An antibody Fv against a Porphyromonas gulae T9SS sorting domain

The surface this antibody covered was a patch of loops and neighbouring strands on the T9SS type A sorting domain-containing protein of Porphyromonas gulae. It combined acidic side chains, small hydrophobic residues and exposed backbone. All structures and binding effects described here were computed, and none was measured.

Target sequence: MDVTAVESGTGTSIRYEDGHLVWDEPVFSRVLLYDMQGRCVFRAETVGMNAVDLKSSLPAGIYLYRADDASGSRYSGKVNISQ

Starting Fv: VH: QVQLQQSDAELVKPGASVKISCKASGYDFTFYRMHWVKQKPEQGLEWIGYIFALRGTTKYNEKFKGKATLTADKSSSTAYMQLNSLTSEDSAVYFCKMNYALYWGQGTTLTVSS VL: DIVMTQSQKFMSTSLGNRVSVTCKASQNVRNLLAWFQQKPGQSPKTLIYSATTRNSGVPDRFTGSGSGTDFTLTINNVQSEDLAEYFCQQGFSSPKTFGGGTKLEIK

Folding the sequences together gives this model.
Amino acid sequence: MDVTAVESGTGTSIRYEDGHLVWDEPVFSRVLLYDMQGRCVFRAETVGMNAVDLKSSLPAGIYLYRADDASGSRYSGKVNISQ
Amino acid sequence: QVQLQQSDAELVKPGASVKISCKASGYDFTFYRMHWVKQKPEQGLEWIGYIFALRGTTKYNEKFKGKATLTADKSSSTAYMQLNSLTSEDSAVYFCKMNYALYWGQGTTLTVSS
Amino acid sequence: DIVMTQSQKFMSTSLGNRVSVTCKASQNVRNLLAWFQQKPGQSPKTLIYSATTRNSGVPDRFTGSGSGTDFTLTINNVQSEDLAEYFCQQGFSSPKTFGGGTKLEIK
Repeated sequence: MDVTAVESGTGTSIRYEDGHLVWDEPVFSRVLLYDMQGRCVFRAETVGMNAVDLKSSLPAGIYLYRADDASGSRYSGKVNISQ
Repeated sequence: QVQLQQSDAELVKPGASVKISCKASGYDFTFYRMHWVKQKPEQGLEWIGYIFALRGTTKYNEKFKGKATLTADKSSSTAYMQLNSLTSEDSAVYFCKMNYALYWGQGTTLTVSS
Repeated sequence: DIVMTQSQKFMSTSLGNRVSVTCKASQNVRNLLAWFQQKPGQSPKTLIYSATTRNSGVPDRFTGSGSGTDFTLTINNVQSEDLAEYFCQQGFSSPKTFGGGTKLEIK
């Protein structure tokens, strides 16, 4: 309850867990990952979801995510994909 | 097409327990929270809680802690709600719902009668 | 707990008119707001999610607007089948609370 309300972008950071991207509140309609060269390496439609399976074998490392909500607001951050 | 098929109506005595099922189809069950809602004719809608089957995590409305227990079976795409120590106040229609907002099950009527 | 207030319990209108059902949250719920329609004896049906997005199969005469704390469901060109109760629910903070409902009558 209280923890999800403390951040700018509040309760909406995307995390990596065991082959999935996971987030607390189901706010995103679309999630993308970019490598450090700016290439889009993952894209999913995510309406109503709290997780998505990466399925693809992405090399371990730092990736940038972009997530859009239904109103067109954009969220971004970093995820560290581990093996 | 998304479908949430709930188990049949129950008529039970006070003090008993019941387990209501909600079988999901038409989407990937593990990537959405499954919510549960109670509706009484004169008291409106109350959120009971959710289960996130992918992680096995739950969140409960404090009002229903100890009353309701939420579980899920990923292999059958089925969510369950067990209600314990039933009283007449538990008589209601109970719904499962995909996400907080997307699709509703058909409802399961629970009648607790002495 | 976030209190969701639907200030009008009953509304009356005529066929073809436009009506607006309001819902106010006691705290910012961003766009995590849904509108449901419930006809007597039936389960609720989702009309709008994410404050403004129509669910699949919902006629375009239903529109949602607002964000944050003030939300509106607008029904244009009201039809006889719109006789129902309308509820809002916030999905931002647990417990995921509902509004008290607004019954729409058609005269």

Numbering runs sequentially along each chain. Binder residues carry VH or VL, and residues without a prefix are the target's. At the start, VH lay against the V47–N50 loop and the strand residues E17 and H20, VL reached V27, V47 and Y75, and both chains met the D24–V27 loop. Each round mutated the working design, the best one up to that point.

Round 1. VH R33→G was paired with VL L32→A. The arginine had hydrogen-bonded to the D24 backbone, packed on D24 and N50 and formed a salt bridge with E25, while the leucine rested on V27. In the starting design, the pair seemed strongly unfavorable to predicted binding. No reliable pose emerged, perhaps because both truncations withdrew support from the same target loop.

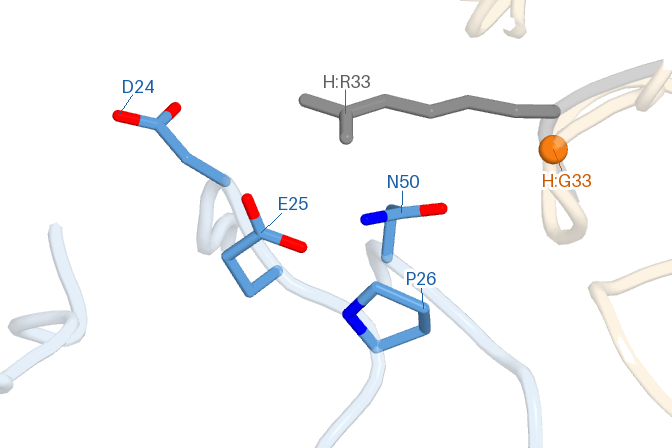
VH R33→G near D24, E25, P26 and N50, with the old side chain in gray, the new residue in orange and target residues in blue. Dashes in these pictures mark polar contacts in a single prediction; only those that persist from model to model count as bonds in the text.

Round 2. VH Y100→F and VH L102→N changed CDR-H3, where the tyrosine had grazed P26 and the leucine V47 and G48. The predicted effect on binding was unfavorable. VH F100 packed on P26, and VH N99 gained packing there and a hydrogen bond to N50, but VH N102 held no lasting contact. Those gains do not explain the decline; replacing a hydrophobic leucine may have unsettled the loop.

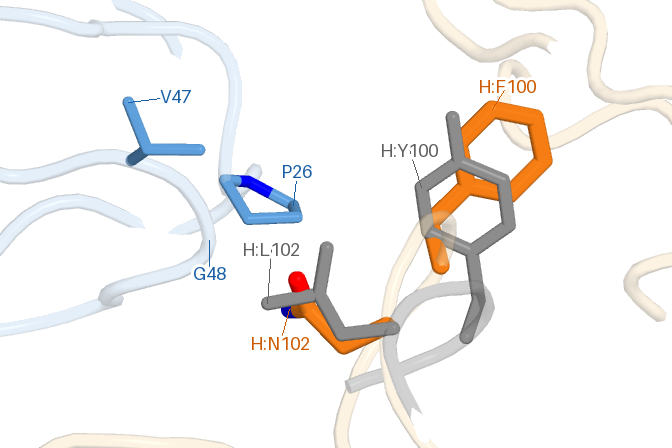
VH Y100→F and VH L102→N beside P26, V47 and G48.

Round 3. VH N99→G came with VH Y100→L. The asparagine had packed on G48 and hydrogen-bonded to its backbone, and the tyrosine lay at the edge of P26. The variant was predicted to bind worse and could not be placed with confidence. Glycine has no amide side chain to make that bond and may also have loosened CDR-H3. The starting design stayed in place.

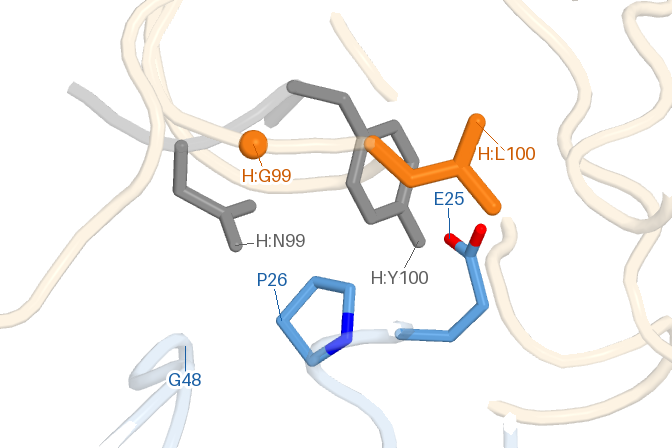
VH N99→G and VH Y100→L with E25, P26 and G48.

Round 4. VH R55→Q was combined with VL L32→R. The arginine in CDR-H2 had a salt bridge with E17 but sat close to the like charge of R15; the leucine packed on V27. Together the mutations were predicted to make a better binder, which became the working design. VH Q55 hydrogen-bonded to E17, and VL R32 still packed on V27. VH N99 traded packing on G48 for P26 and added a bond to N50, while VH R33 lost its bridge to E25. Glutamine plausibly served E17 without repelling R15, although an arginine near the acidic loop could also have helped.

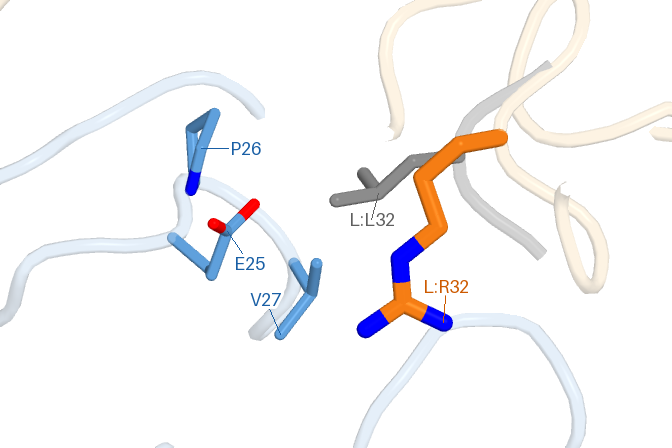
VL L32→R beside E25, P26 and V27.

Round 5. VH Y32→P and VH R33→L altered adjacent CDR-H1 residues. The tyrosine had covered G48 and M49, and the arginine had engaged D24 and N50. Placed in the working design, they appeared highly unfavorable to modelled binding. The complex had no dependable pose. Proline restricts the backbone and leucine has no side-chain donor for D24, so either could have disrupted the fit.

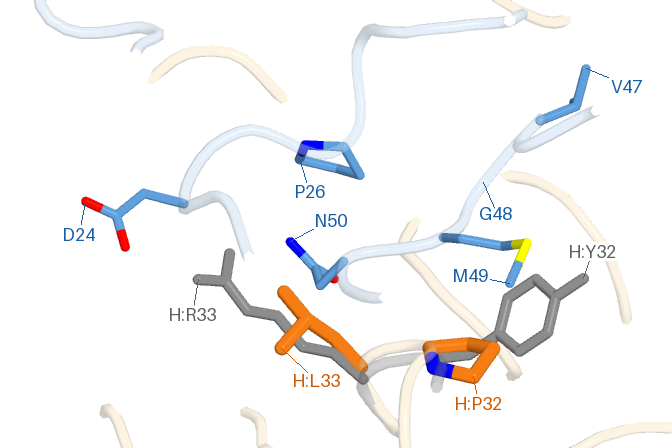
VH R33→L and VH Y32→P, laid onto the earlier design's pose, with D24, P26 and V47 through N50.

Round 6. VH L102→D was tried with VL Y49→F. The leucine had brushed V47 and G48, and the framework tyrosine packed on V47. The computed effect was strongly unfavorable. The pose shifted, and neither new residue kept a steady hold on the target. A carboxylate probably suited this nonpolar spot poorly, though the missing tyrosine hydroxyl may also have mattered.

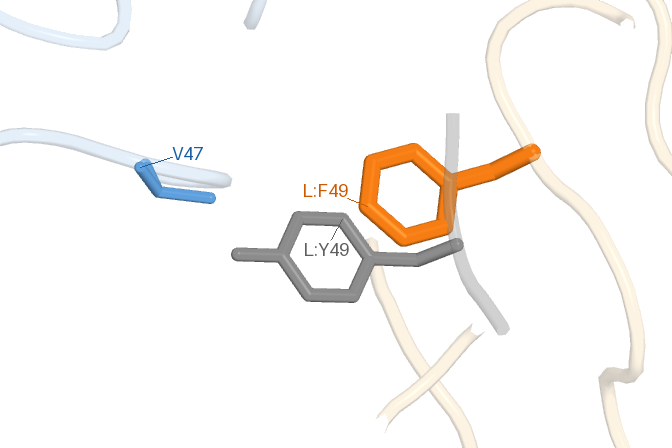
VL Y49→F next to V47.

Round 7. The mutations were VH R33→D, VH Q55→R and VL S94→N. The arginine had bonded to the D24 backbone and packed on D24 and N50, the glutamine had bonded to E17, and the serine had no stable contact. This variant would probably bind worse, by the prediction. VH R55 recovered the E17 salt bridge, but VH D33 only skimmed P26 and N50, and VL N94 only skimmed E25. VH N99 lost P26 and its bond to N50. Aspartate cannot donate to a backbone carbonyl and was likely repelled by the acidic loop.

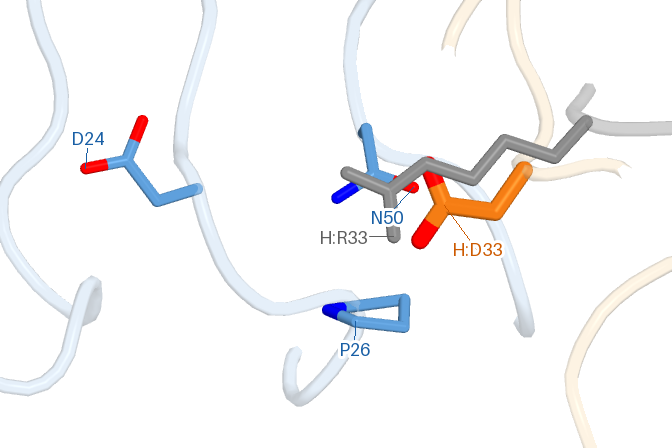
VH R33→D with D24, P26 and N50.

Round 8. VH L54→A accompanied VH L102→I. The first leucine had packed on H20, and the second lay lightly against V47 and G48. The changes were predicted to leave a much poorer binder, with no trustworthy pose. Alanine may have been too short to cover H20, and the β-branch of isoleucine may have fitted CDR-H3 badly.

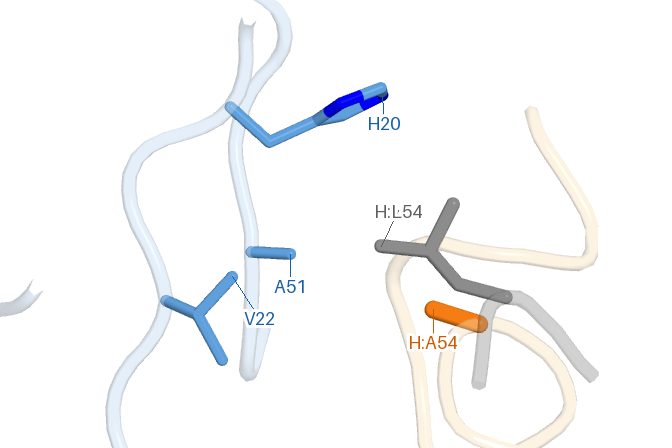
VH L54→A near H20, V22 and A51.

Round 9. VH F52→S and VH N99→R both concerned N50. The phenylalanine had packed on it, and the asparagine had hydrogen-bonded to it and to the G48 backbone while touching P26. The combination seemed very unfavorable to predicted binding. Its placement was uncertain. Serine gave up the ring's surface, and arginine was probably too long to reproduce the short amide's bonds.

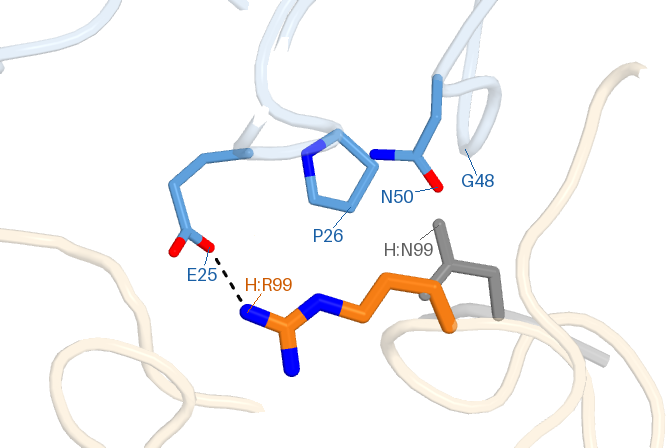
VH N99→R among E25, P26, G48 and N50.

Round 10. VH R33→E, VH L54→S and VH N99→Y changed all three VH loops. The old residues had held D24 and N50, H20, and P26, G48 and N50, respectively. The predicted effect was again strongly unfavorable, and no pose was convincing. An acid near D24, lost cover on H20 and a bulky ring against G48 were all plausible causes.

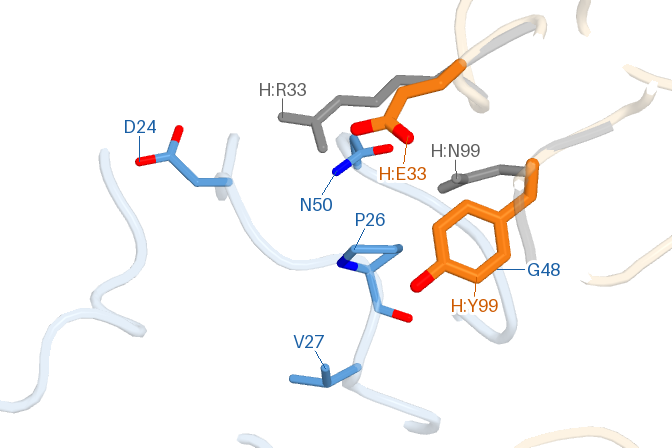
VH N99→Y and VH R33→E, laid onto the earlier design's pose, with D24, P26, V27, G48 and N50.

Round 11. VL T53→V was paired with VL F92→Y. The threonine had only just reached A70, and the phenylalanine only just reached E25. The variant was predicted to bind better and became the working design. VL V53 now packed on A70, while VL Y92 remained marginal at E25. Swapping a hydroxyl for a methyl should suit an alanine neighbour, though the tyrosine's share could not be separated.

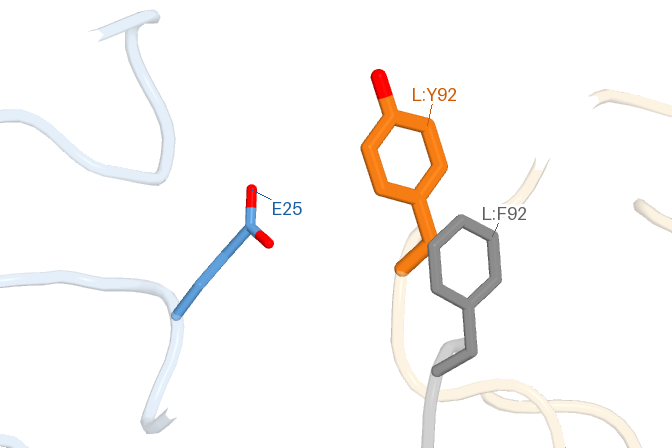
VL F92→Y beside E25.

Round 12. VH L54→P and VH L102→Y replaced the leucine on H20 and the one bordering V47 and G48. Against the working design, they were expected to leave a far poorer binder. The model found no secure pose. Proline may have distorted CDR-H2 as well as uncovering H20, and tyrosine may have crowded CDR-H3.

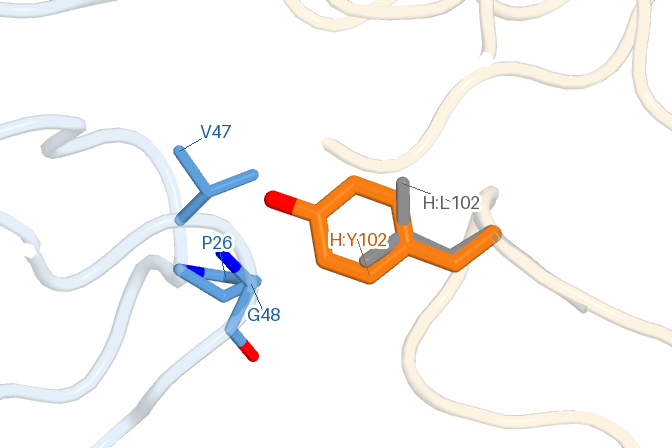
VH L102→Y, laid onto the earlier design's pose, near P26, V47 and G48.

Round 13. VH F31→I came with VH F52→L. VH F31 had packed on H20, M49, A51 and D53 and made backbone-to-backbone hydrogen bonds with N50 and A51; VH F52 lay on N50 and A51. The pair appeared markedly unfavorable to computed binding, and the pose was unresolved. Both replacements were hydrophobic, which suggested that shape mattered, whether through isoleucine's β-branch or the loss of the flat ring over N50.

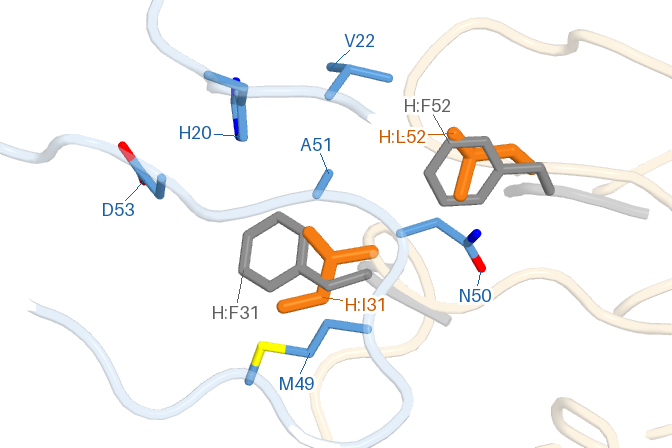
VH F31→I and VH F52→L with H20, V22, M49, N50, A51 and D53.

Round 14. VH R33→I was combined with VL T52→Y. By now the arginine packed on D24 and N50, had a salt bridge with D24 and a bond to its backbone, and bonded to N50 through its own backbone. The threonine grazed S71. The modelled effect on binding was unfavorable. VH I33 kept the N50 contacts but lost D24, and VL Y52 gained a hydrogen bond to the A70 backbone. That gain may have been too small to offset releasing D24.

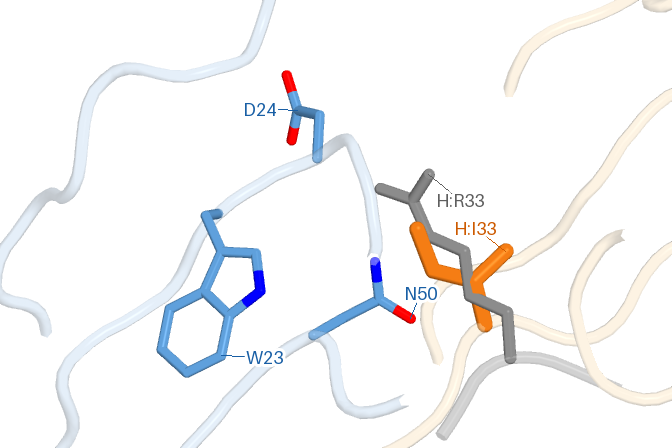
VH R33→I near W23, D24 and N50.

Round 15. The mutations were VH F31→L, VH R33→Q and VH Y100→L. The phenylalanine had spanned H20, M49, A51 and D53, the arginine had held D24 and N50, and the tyrosine packed on P26. The variant would probably bind better, as modelled, and it became the working design. VH L31 gave up H20 and D53 but kept M49, A51 and the backbone pairing. VH Q33 kept N50 and the bond to the D24 backbone, without a salt bridge. VH L100 covered both P26 and G48, and VL Y49 returned to V47. Hydrogen bonding thus seemed to matter more than charge at VH 33. VH Y100→L had also featured in round 3, which pointed suspicion there toward the glycine.

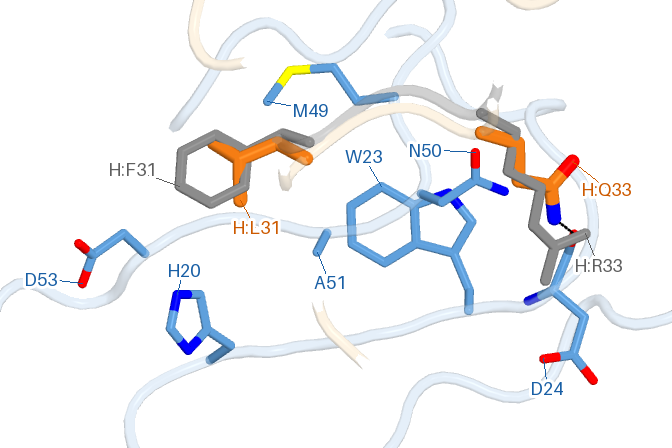
VH F31→L and VH R33→Q with H20, W23, D24, M49, N50, A51 and D53.

Round 16. VH Y32→R, VH Q55→H and VH L100→D replaced residues that had packed on G48 and M49, bonded to E17, and covered P26 and G48, respectively. They were predicted to leave a poorer binder. VH R32 kept its packing and added bonds to the V47 and G48 backbone, and VH H55 both bonded to and packed on E17. VH F52 reached V22, and VL R32 formed a salt bridge with E25. However, VH D100 and VH N99 both lost their packing on G48. The cost of putting a charge against P26 may have outweighed the new contacts.

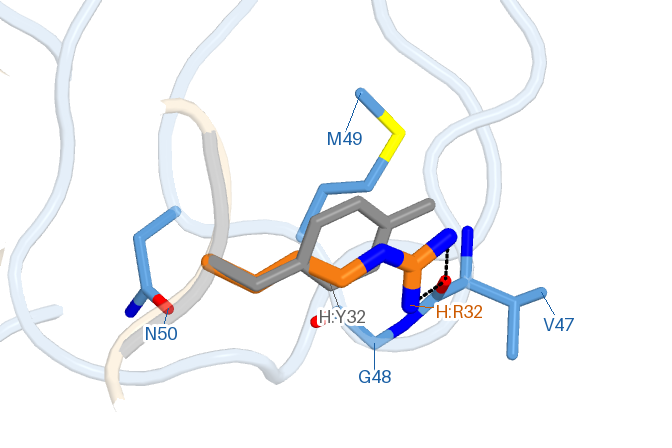
VH Y32→R along V47, G48, M49 and N50.

Round 17. VH L31→T was tried with VH Q55→M. The leucine had packed on M49 and A51, and the glutamine had hydrogen-bonded to E17. In the working design, the pair seemed unfavorable to predicted binding. VH T31 kept the backbone pairing and A51 but lost M49, and VH M55 merely packed on E17. VH F52 picked up V22, which apparently did not compensate for the lost packing and hydrogen bond.

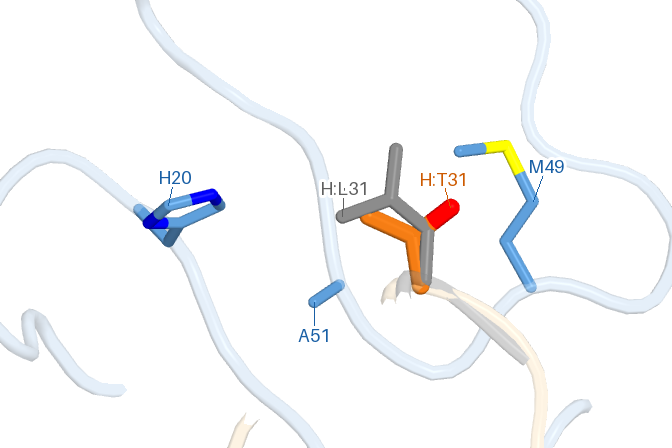
VH L31→T beside H20, M49 and A51.

The best design overall came from round 15, and it was predicted to bind far better than the start, with a confidently modelled interface. It carried VH F31→L, R33→Q, R55→Q and Y100→L, together with VL L32→R, T53→V and F92→Y.

Final Fv: VH: QVQLQQSDAELVKPGASVKISCKASGYDFTLYQMHWVKQKPEQGLEWIGYIFALQGTTKYNEKFKGKATLTADKSSSTAYMQLNSLTSEDSAVYFCKMNLALYWGQGTTLTVSS VL: DIVMTQSQKFMSTSLGNRVSVTCKASQNVRNRLAWFQQKPGQSPKTLIYSATVRNSGVPDRFTGSGSGTDFTLTINNVQSEDLAEYFCQQGYSSPKTFGGGTKLEIK

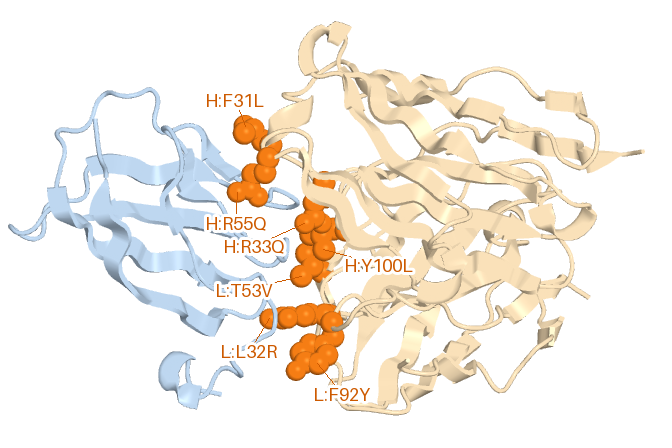
The whole final complex, with the target in pale blue, the binder in pale orange and the side chains that differ from the start as orange spheres.

Every round changed several residues, so the preferences for individual positions remained inferences. The predictions favored a close fit to V47–A51: leucine at VH 31, packing on M49 and pairing its backbone with N50 and A51; tyrosine at VH 32 over G48 and M49; phenylalanine at VH 52 on N50; and a short amide at VH 99 bonding to G48 and N50. They favored neutral hydrogen-bond donors, glutamine in both cases, at VH 33 for the D24 backbone and at VH 55 for E17. Nonpolar packing came from VH L54 on H20, VH L100 on P26 and G48, VL Y49 on V47 and VL V53 on A70. Around the rim, VL R30 and VL K96 paired with E7 and E25, VL N31 bonded to S71, and VL R32 lay on V27.

The predictions disfavored variants with acids at VH 33, 100 or 102, prolines at VH 32 or 54, or β-branched residues at VH 31. Every variant that replaced VH F52, L54, N99 or L102 also fared worse, even though VH L102 scarcely met the target. Preserving the packing and backbone hydrogen bonds around D24 and G48–A51 appeared to count for more than adding salt bridges.